# Fitting a nanobody to a HicB-like protein

An aspartate sits on a strand of this HicB-like protein from Pasteurellaceae, a negative charge among tyrosine, cysteine, phenylalanine and isoleucine neighbours.

Target sequence: MATKQQPNIIYIDHYPAIVSYVPELKMFRGKFLNTTGYCDFIADSVVGLYQEGKISLDEYLADCRENGIVAFEQEKQKTFTLRYDETLSELVTQQAKARGISINHLIIEAIEQHLAQRL

Starting nanobody (VHH): QVQLVESGGGLVQAGGSLRLSCAASGRTSSINSMAWFRQAPGKEREFVAAVLRGGRTIYADSVKGRFTISRDNAKNTVFLQMNSLKPEDTAVYYCAAGRGYQPVIEPEEVPYWGQGTQVTVSS

Predicted starting complex, target first:
């Protein structure tokens, strides 16, 4: 397991969607993340969420292909040189290996966790 | 860029029926979901029913079993058949449409609204 999954995210065909509850309808709403257009769905059960999300995703992707639209926003990456002591390097390498993830991935998780704690 | 025009409102006795229509015009190729909302005097606009691109329907609890939403995709028209009407159904009914694959259930997220049609249910 590469990262701790947030409790409100599900995956449909490996695409993440955030889920929220709609009390007025007693239903759940899903929204695919990082889409350039709207790719949302609604259901009253977990099985229904995956079914409705699959339908919405497939139609959205087909529409994007037919119209030459990029389906997901492209993130720009930033790079910098990180220098750290050999002792920390050994610990980072050991932990990344134990979790089956890259060192880059582990560092990103650490940064994200630190920022979430201060909010 | 999208215009929605409602029709079919009016005065009806409790227990009666009405059928609302909403026709979309303009740049309708981006509309995949259509819905009905209503607003009674002194109240906030509330969701009534929606139909998604695939024909799946969603209803507010207060209208389940009494109202039926349907859609003519070829004409970009949505209908609301309202049966067993009650005085509390009295409101201005608004047609709504969403872009993409949005279920159109939150009024704050609705990009396109009609002007509304009055429905009055007498006791």
């Amino acid at each position: 397991m590469a990262t701790k999954q947030q409790p409100n995210i599900i995956y449909i065909d490996h695409y993440p969607a955030i889920v929220s509850y709609v009390p007025e309808l007693k239903m759940f709403r899903g929204k695919f993340l990082n889409t350039t257009g709207y790719c949302d769905f609604i259901a009253d059960s977990v099985v229904g969420l995956y079914q409705e999300g699959k339908i919405s995703l497939d139609e959205y992707l087909a529409d994007c292909r037919e119209n030459g639209i990029v389906a997901f926003e492209q993130e720009k990456q930033k790079t910098f040189t990180l220098r750290y002591d050999e002792t920390l390097s050994e610990l980072v390498t050991q932990q990344a290996k134990a979790r089956g993830i890259s060192i880059n991935h582990l560092i990103i998780e650490a940064i994200e966790q630190h920022l979430a704690q201060r909010l | 860029q999208v215009q929605l025009v409602e029709s079919g409102g009016g005065l009806v006795q409790a227990g009666g029926s009405l059928r609302l229509s909403c026709a979309a015009s303009g740049r309708t190729s981006s509309i995949n979901s259509m819905a009905w909302f209503r607003q009674a005097p002194g109240k906030e606009r509330e969701f009534v029913a929606a139909v998604l691109r695939g024909g799946r329907t969603i209803y507010a609890d207060s209208v389940k079993g009494r109202f039926t939403i349907s859609r003519d995709n070829a004409k970009n028209t949505v209908f609301l058949q309202m049966n067993s009407l009650k005085p509390e159904d009295t409101a201005v009914y608004y047609c709504a449409a969403g872009r993409g694959y949005q279920p159109v259930i939150e009024p704050e997220e609705v990009p396109y609204w009609g002007q509304g049609t009055q429905v009055t249910v007498s006791s």

That aspartate is the target's D40, with numbering running sequentially along each chain rather than by an antibody scheme. Every structure and every change in binding below was computed, and none was checked by experiment.

1. The first design made two swaps in the binder, I58K + R99K, in CDR2 and CDR3. The starting nanobody had no reliable placement on the target, so neither old residue had known contacts. With both lysines, the binder was predicted to bind less avidly. Its placement stayed uncertain, leaving the loss unexplained, and the starting sequence remained the current lead.

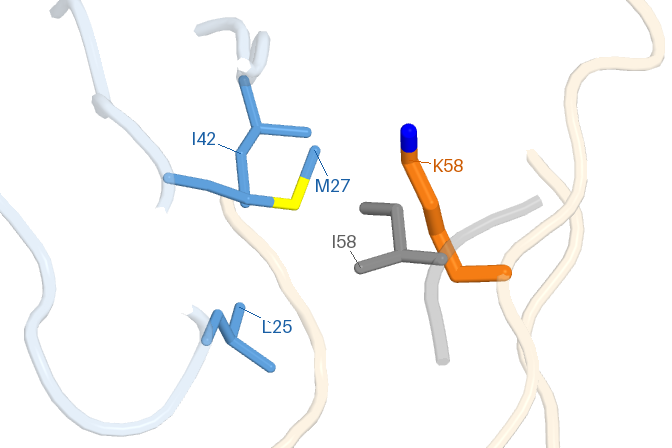
I58K near target L25, M27 and I42, with the old side chain gray, the new one orange and target residues blue. In every panel, a dashed line is a polar contact in that particular model; the text counts only contacts that most of the models share.

2. Q102R replaced a neutral CDR3 amide, whose partners were unknown, with a positive charge. Upon this swap, the modelled complex formed about as readily. No dependable pose emerged to show whether the arginine reached anything, and it was not kept.

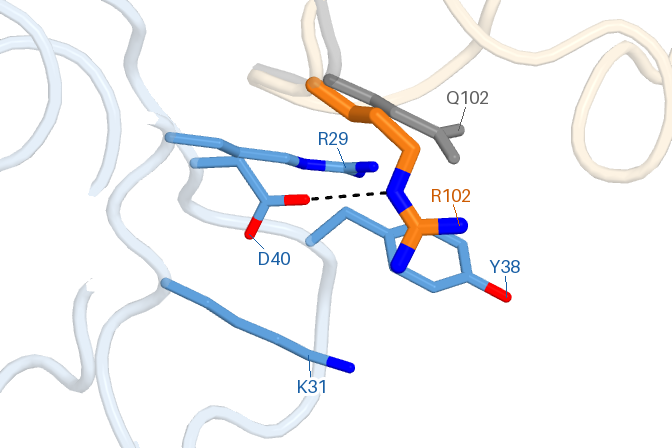
Q102R near target R29, K31, Y38 and D40.

3. I58L moved the branch point of a hydrophobic CDR2 side chain that still had no assignable contacts. With leucine in place, predicted binding was much the same. The pose remained unresolved, and isoleucine stayed.

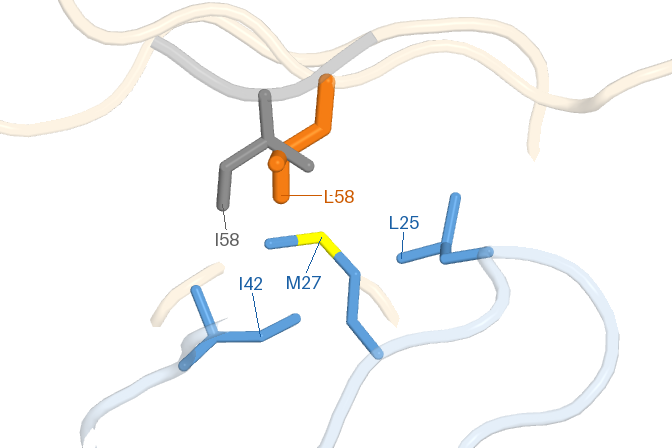
I58L near target L25, M27 and I42.

4. R56L traded a charged CDR2 residue, also without known partners, for a hydrophobic one. The prediction was that the binder may well bind just as before. Again there was no trustworthy interface to interpret, and the current lead was unchanged.

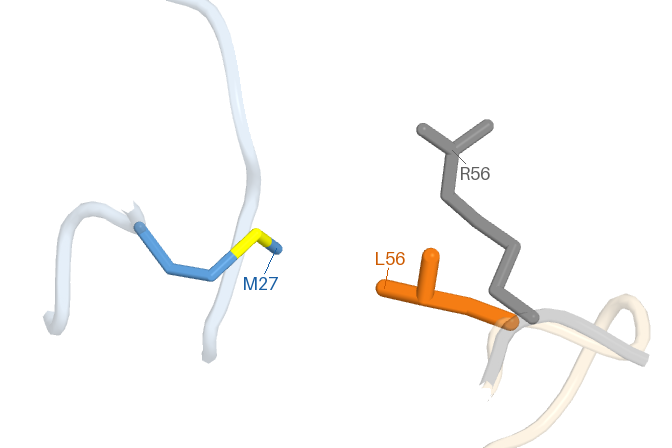
R56L near target M27, with the old binder overlaid on the new pose.

5. P103T replaced a CDR3 proline whose position on the target was likewise uncertain. Upon this swap, the complex was predicted to form more readily, and the design became the current lead. A credible pose appeared, with T103 resting against the target's D40, F41 and I42. Threonine has a backbone NH and a hydroxyl that proline lacks, and constrains the loop less, which probably helped it settle along this strand.

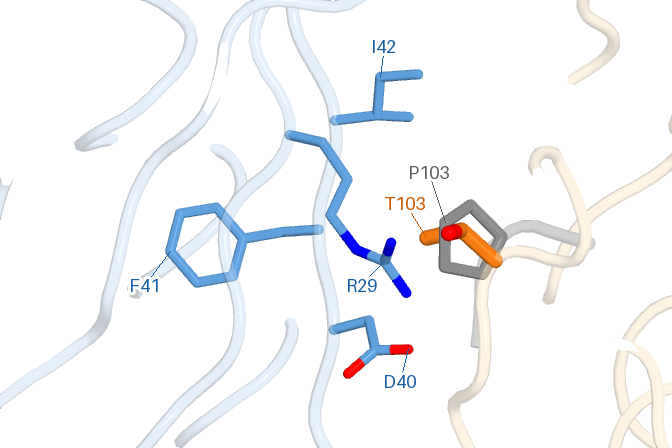
P103T near target R29, D40, F41 and I42.

6. N32S shortened a CDR1 residue that had no consistent contact with the target. With serine in place, predicted binding was far better, and the swap was carried forward. S32 made no lasting contact either. Elsewhere, the binder's R53 switched its salt bridge from target E59 to E52 and hydrogen-bonded to the E52 backbone, while framework D61 gained a backbone-to-backbone hydrogen bond with target E24. The benefit seems to have been indirect, perhaps through how the loops sat.

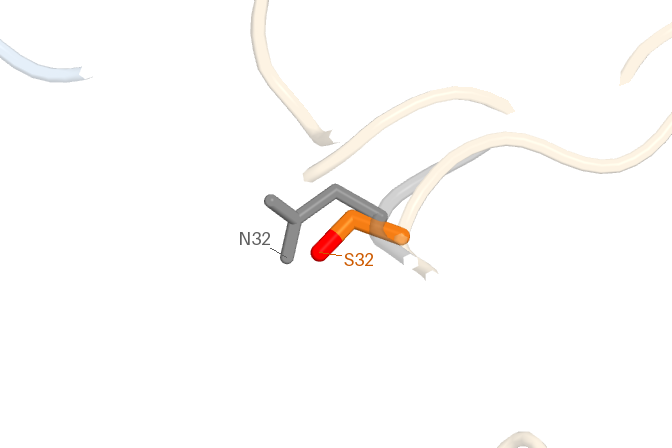
N32S, with the old binder overlaid on the new pose and no target residue near enough to draw.

7. V104L enlarged a CDR3 residue that only grazed the target's Y38. With leucine, the binder was expected to bind more avidly, making this the current lead. L104 itself held no regular contact, but neighbouring I105 gained packing against target I42, while the binder's E106 lost its packing on target R29. A small adjustment of the loop may explain the gain.

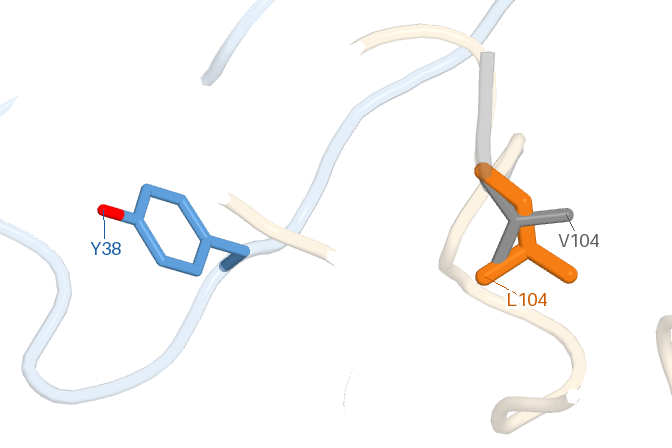
V104L near target Y38.

8. Y101R changed a CDR3 tyrosine that lay against the target's C39 and helix residues S56, E59, Y60 and D63. It also hydrogen-bonded to D63 and paired its backbone with that of D40. Upon this swap, the modelled complex formed far less readily, so tyrosine stayed. R101 touched only E59, forming a salt bridge, and the binder's R99 lost its own bridge to D63. Matching the helix's negative charge apparently could not replace a ring that fitted between helix and strand.

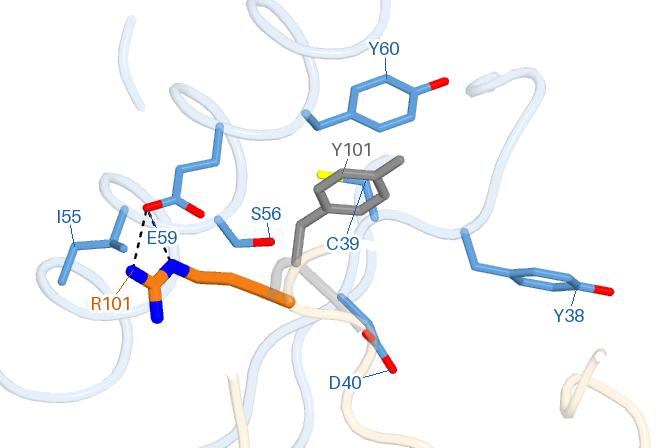
Y101R near target C39, D40, S56, E59 and Y60.

9. R99Y + Y101I altered that same tyrosine together with the CDR3 arginine that formed a salt bridge with target D63. With both in place, predicted binding was far worse, and neither was kept. The pose shifted: Y99 leaned on target Y38, and I101 lay along D40, F41 and I42 with no helix contact. The binder's D61 also lost its bond to target E24. Losing the ring at 101 is a likely cause, though the two swaps were not separated.

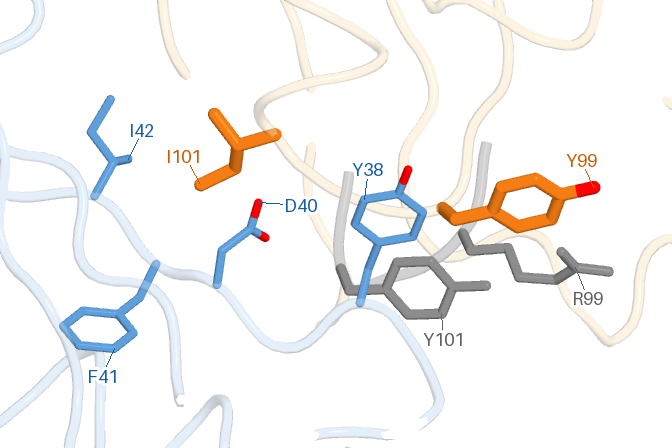
R99Y + Y101I near target Y38, D40, F41 and I42, with the old binder overlaid on the new pose.

10. T103S removed a methyl group from the threonine, which by now hydrogen-bonded to target D40 through both backbone and side chain and packed against D40, F41 and I42. With serine, the binder was predicted to bind far less avidly, and threonine was retained. S103 touched only target Y38. The methyl probably supplied packing and helped hold the residue against the strand.

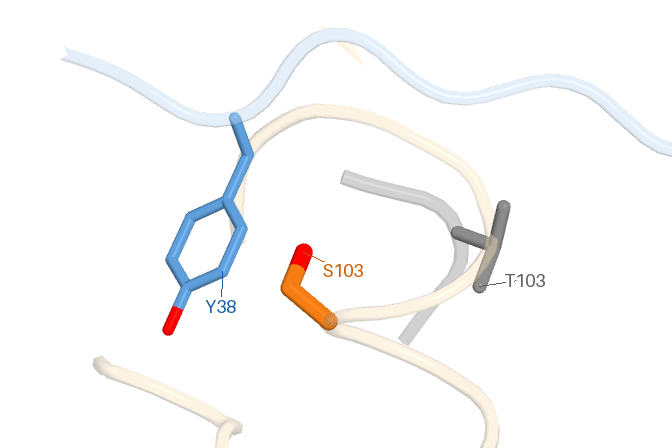
T103S near target Y38, with the old binder overlaid on the new pose.

11. Y101F + T103N changed both CDR3 residues that bonded to target D40, the first also reaching the helix and the second F41 and I42. Upon these swaps, the computed complex formed far less readily, and the design was dropped. F101 kept the ring's packing but lost the hydrogen bond to D63. N103 still bonded to D40, yet packed only against I42. Either loss could have mattered, and hydrogen bonds to D40 were seemingly not enough on their own.

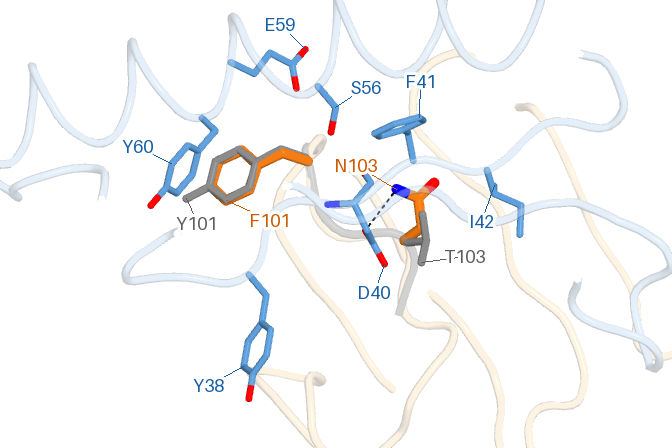
Y101F + T103N near target D40, F41, I42, S56, E59 and Y60.

12. L52V shortened a CDR2 leucine that just brushed the target's I42. With valine in place, predicted binding was far worse, so leucine stayed. The binder could no longer be placed reliably. So light a contact does not explain this, although the leucine may have supported the shape of the binding loops.

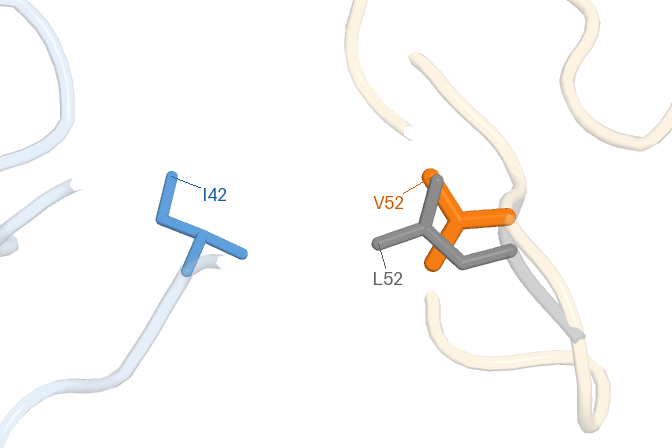
L52V near target I42.

13. R99P + G100N replaced the arginine paired with target D63 and a CDR3 glycine that lightly touched target S56 and E59. With this pair, the binder was predicted to bind more avidly, and it became the current lead. P99 gave up the salt bridge and had no stable contact, whereas N100 packed against E59 and hydrogen-bonded to it. The new bond, a stiffer loop or both could have been responsible.

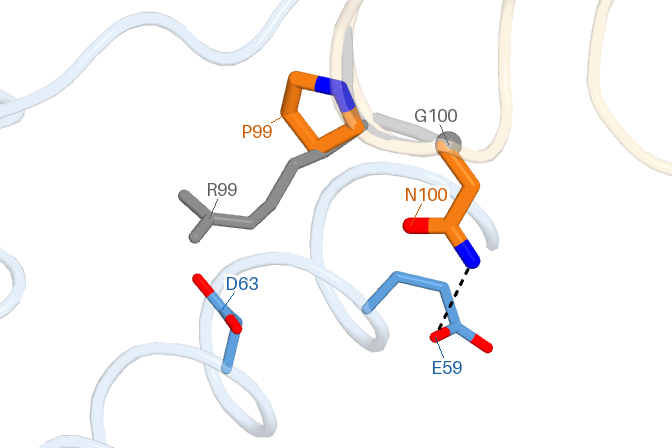
R99P + G100N near target E59 and D63.

14. I58F + T103S changed the CDR2 isoleucine that rested on target M27 and I42, along with the threonine on the D40 strand. Upon these swaps, the modelled complex formed far less readily, and the current lead stood. F58 kept the same partners. This time S103 preserved the hydrogen bonds to D40, but lost packing against D40 and F41. That fitted the earlier result for serine alone, though a cost from phenylalanine could not be excluded.

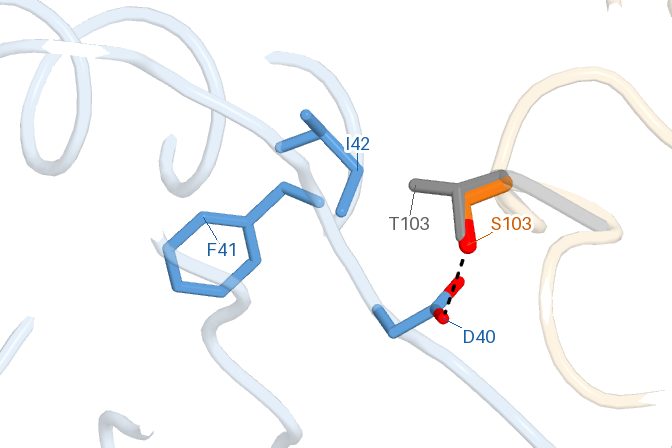
T103S near target D40, F41 and I42.

15. R27Q + T103P changed a CDR1 arginine with no persistent target contact and put the original proline back where threonine met D40, F41 and I42. With both in place, predicted binding was far worse, and neither was adopted. Q27 also lacked a steady partner. P103 still lay against D40 and F41 but made no hydrogen bonds to them, and the binder's R53 swung from target E52 back to E59. Proline was the likelier cause, given design 5, but R27Q was never tried alone.

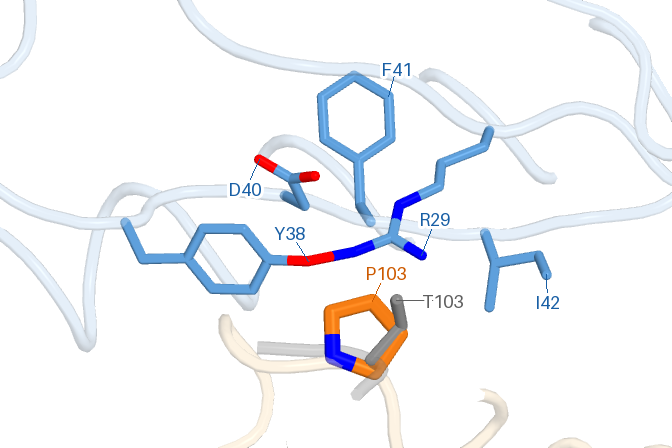
T103P near target R29, Y38, D40, F41 and I42.

16. Y101F, on its own, removed the hydroxyl from the tyrosine that lay between strand and helix and bonded to target D63. With phenylalanine, the binder was expected to bind less avidly, so tyrosine stayed. F101 preserved the packing and the backbone pairing with D40, and gained a backbone hydrogen bond to target S56. However, the D63 bond disappeared, as did one from the binder's R53 to S56. The loss was milder than with arginine, suggesting that the ring did much of the work and the hydroxyl added to it.

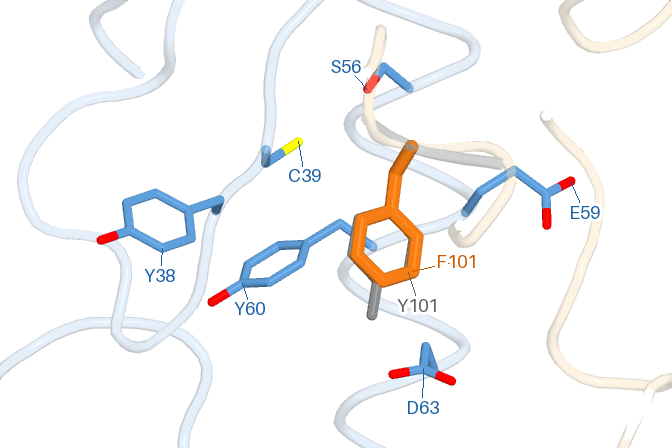
Y101F near target Y38, C39, S56, E59, Y60 and D63.

The best overall was design 13, carrying N32S + R99P + G100N + P103T + V104L. It had a confidently modelled interface and was predicted to bind far better than the starting nanobody.

Final sequence: QVQLVESGGGLVQAGGSLRLSCAASGRTSSISSMAWFRQAPGKEREFVAAVLRGGRTIYADSVKGRFTISRDNAKNTVFLQMNSLKPEDTAVYYCAAGPNYQTLIEPEEVPYWGQGTQVTVSS

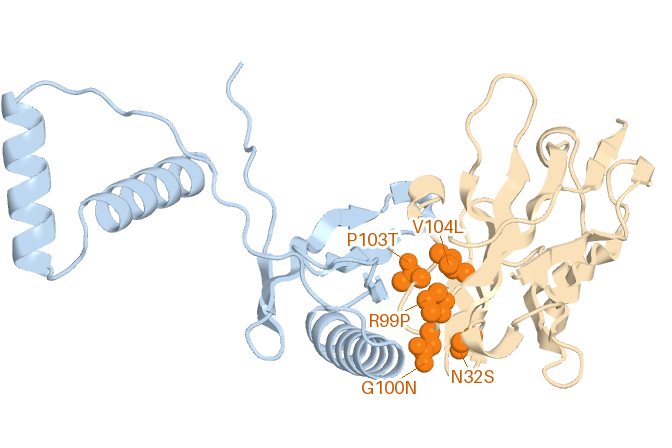
The whole final complex, with the target pale blue, the binder pale orange and side chains that differ from the start as orange spheres.

What did this target want? The predictions favored two CDR3 anchors around its D40 strand. At binder position 101 they favored tyrosine, with a ring against target C39 and the helix and a hydroxyl for D63. At 103 they favored threonine, the only residue tried that both hydrogen-bonded to D40 and packed across D40, F41 and I42.

Around these anchors, the modelled binder met acidic residues with positive or polar side chains: R53 and R56 at target E52, and N100 at E59. Its hydrophobic F47, I58 and I105 covered target L25, M27 and I42, while its acidic D61, E106 and E109 paired with target K26, R29 and K31. Most of these supporting contacts were not probed individually.

The predictions also favored the binder's S32, L52 and L104, despite their having little or no target contact, and P99 when paired with N100. They argued against giving up the ring at 101 for a salt bridge, and against assuming that conservative swaps such as Y101F, T103S or L52V are harmless.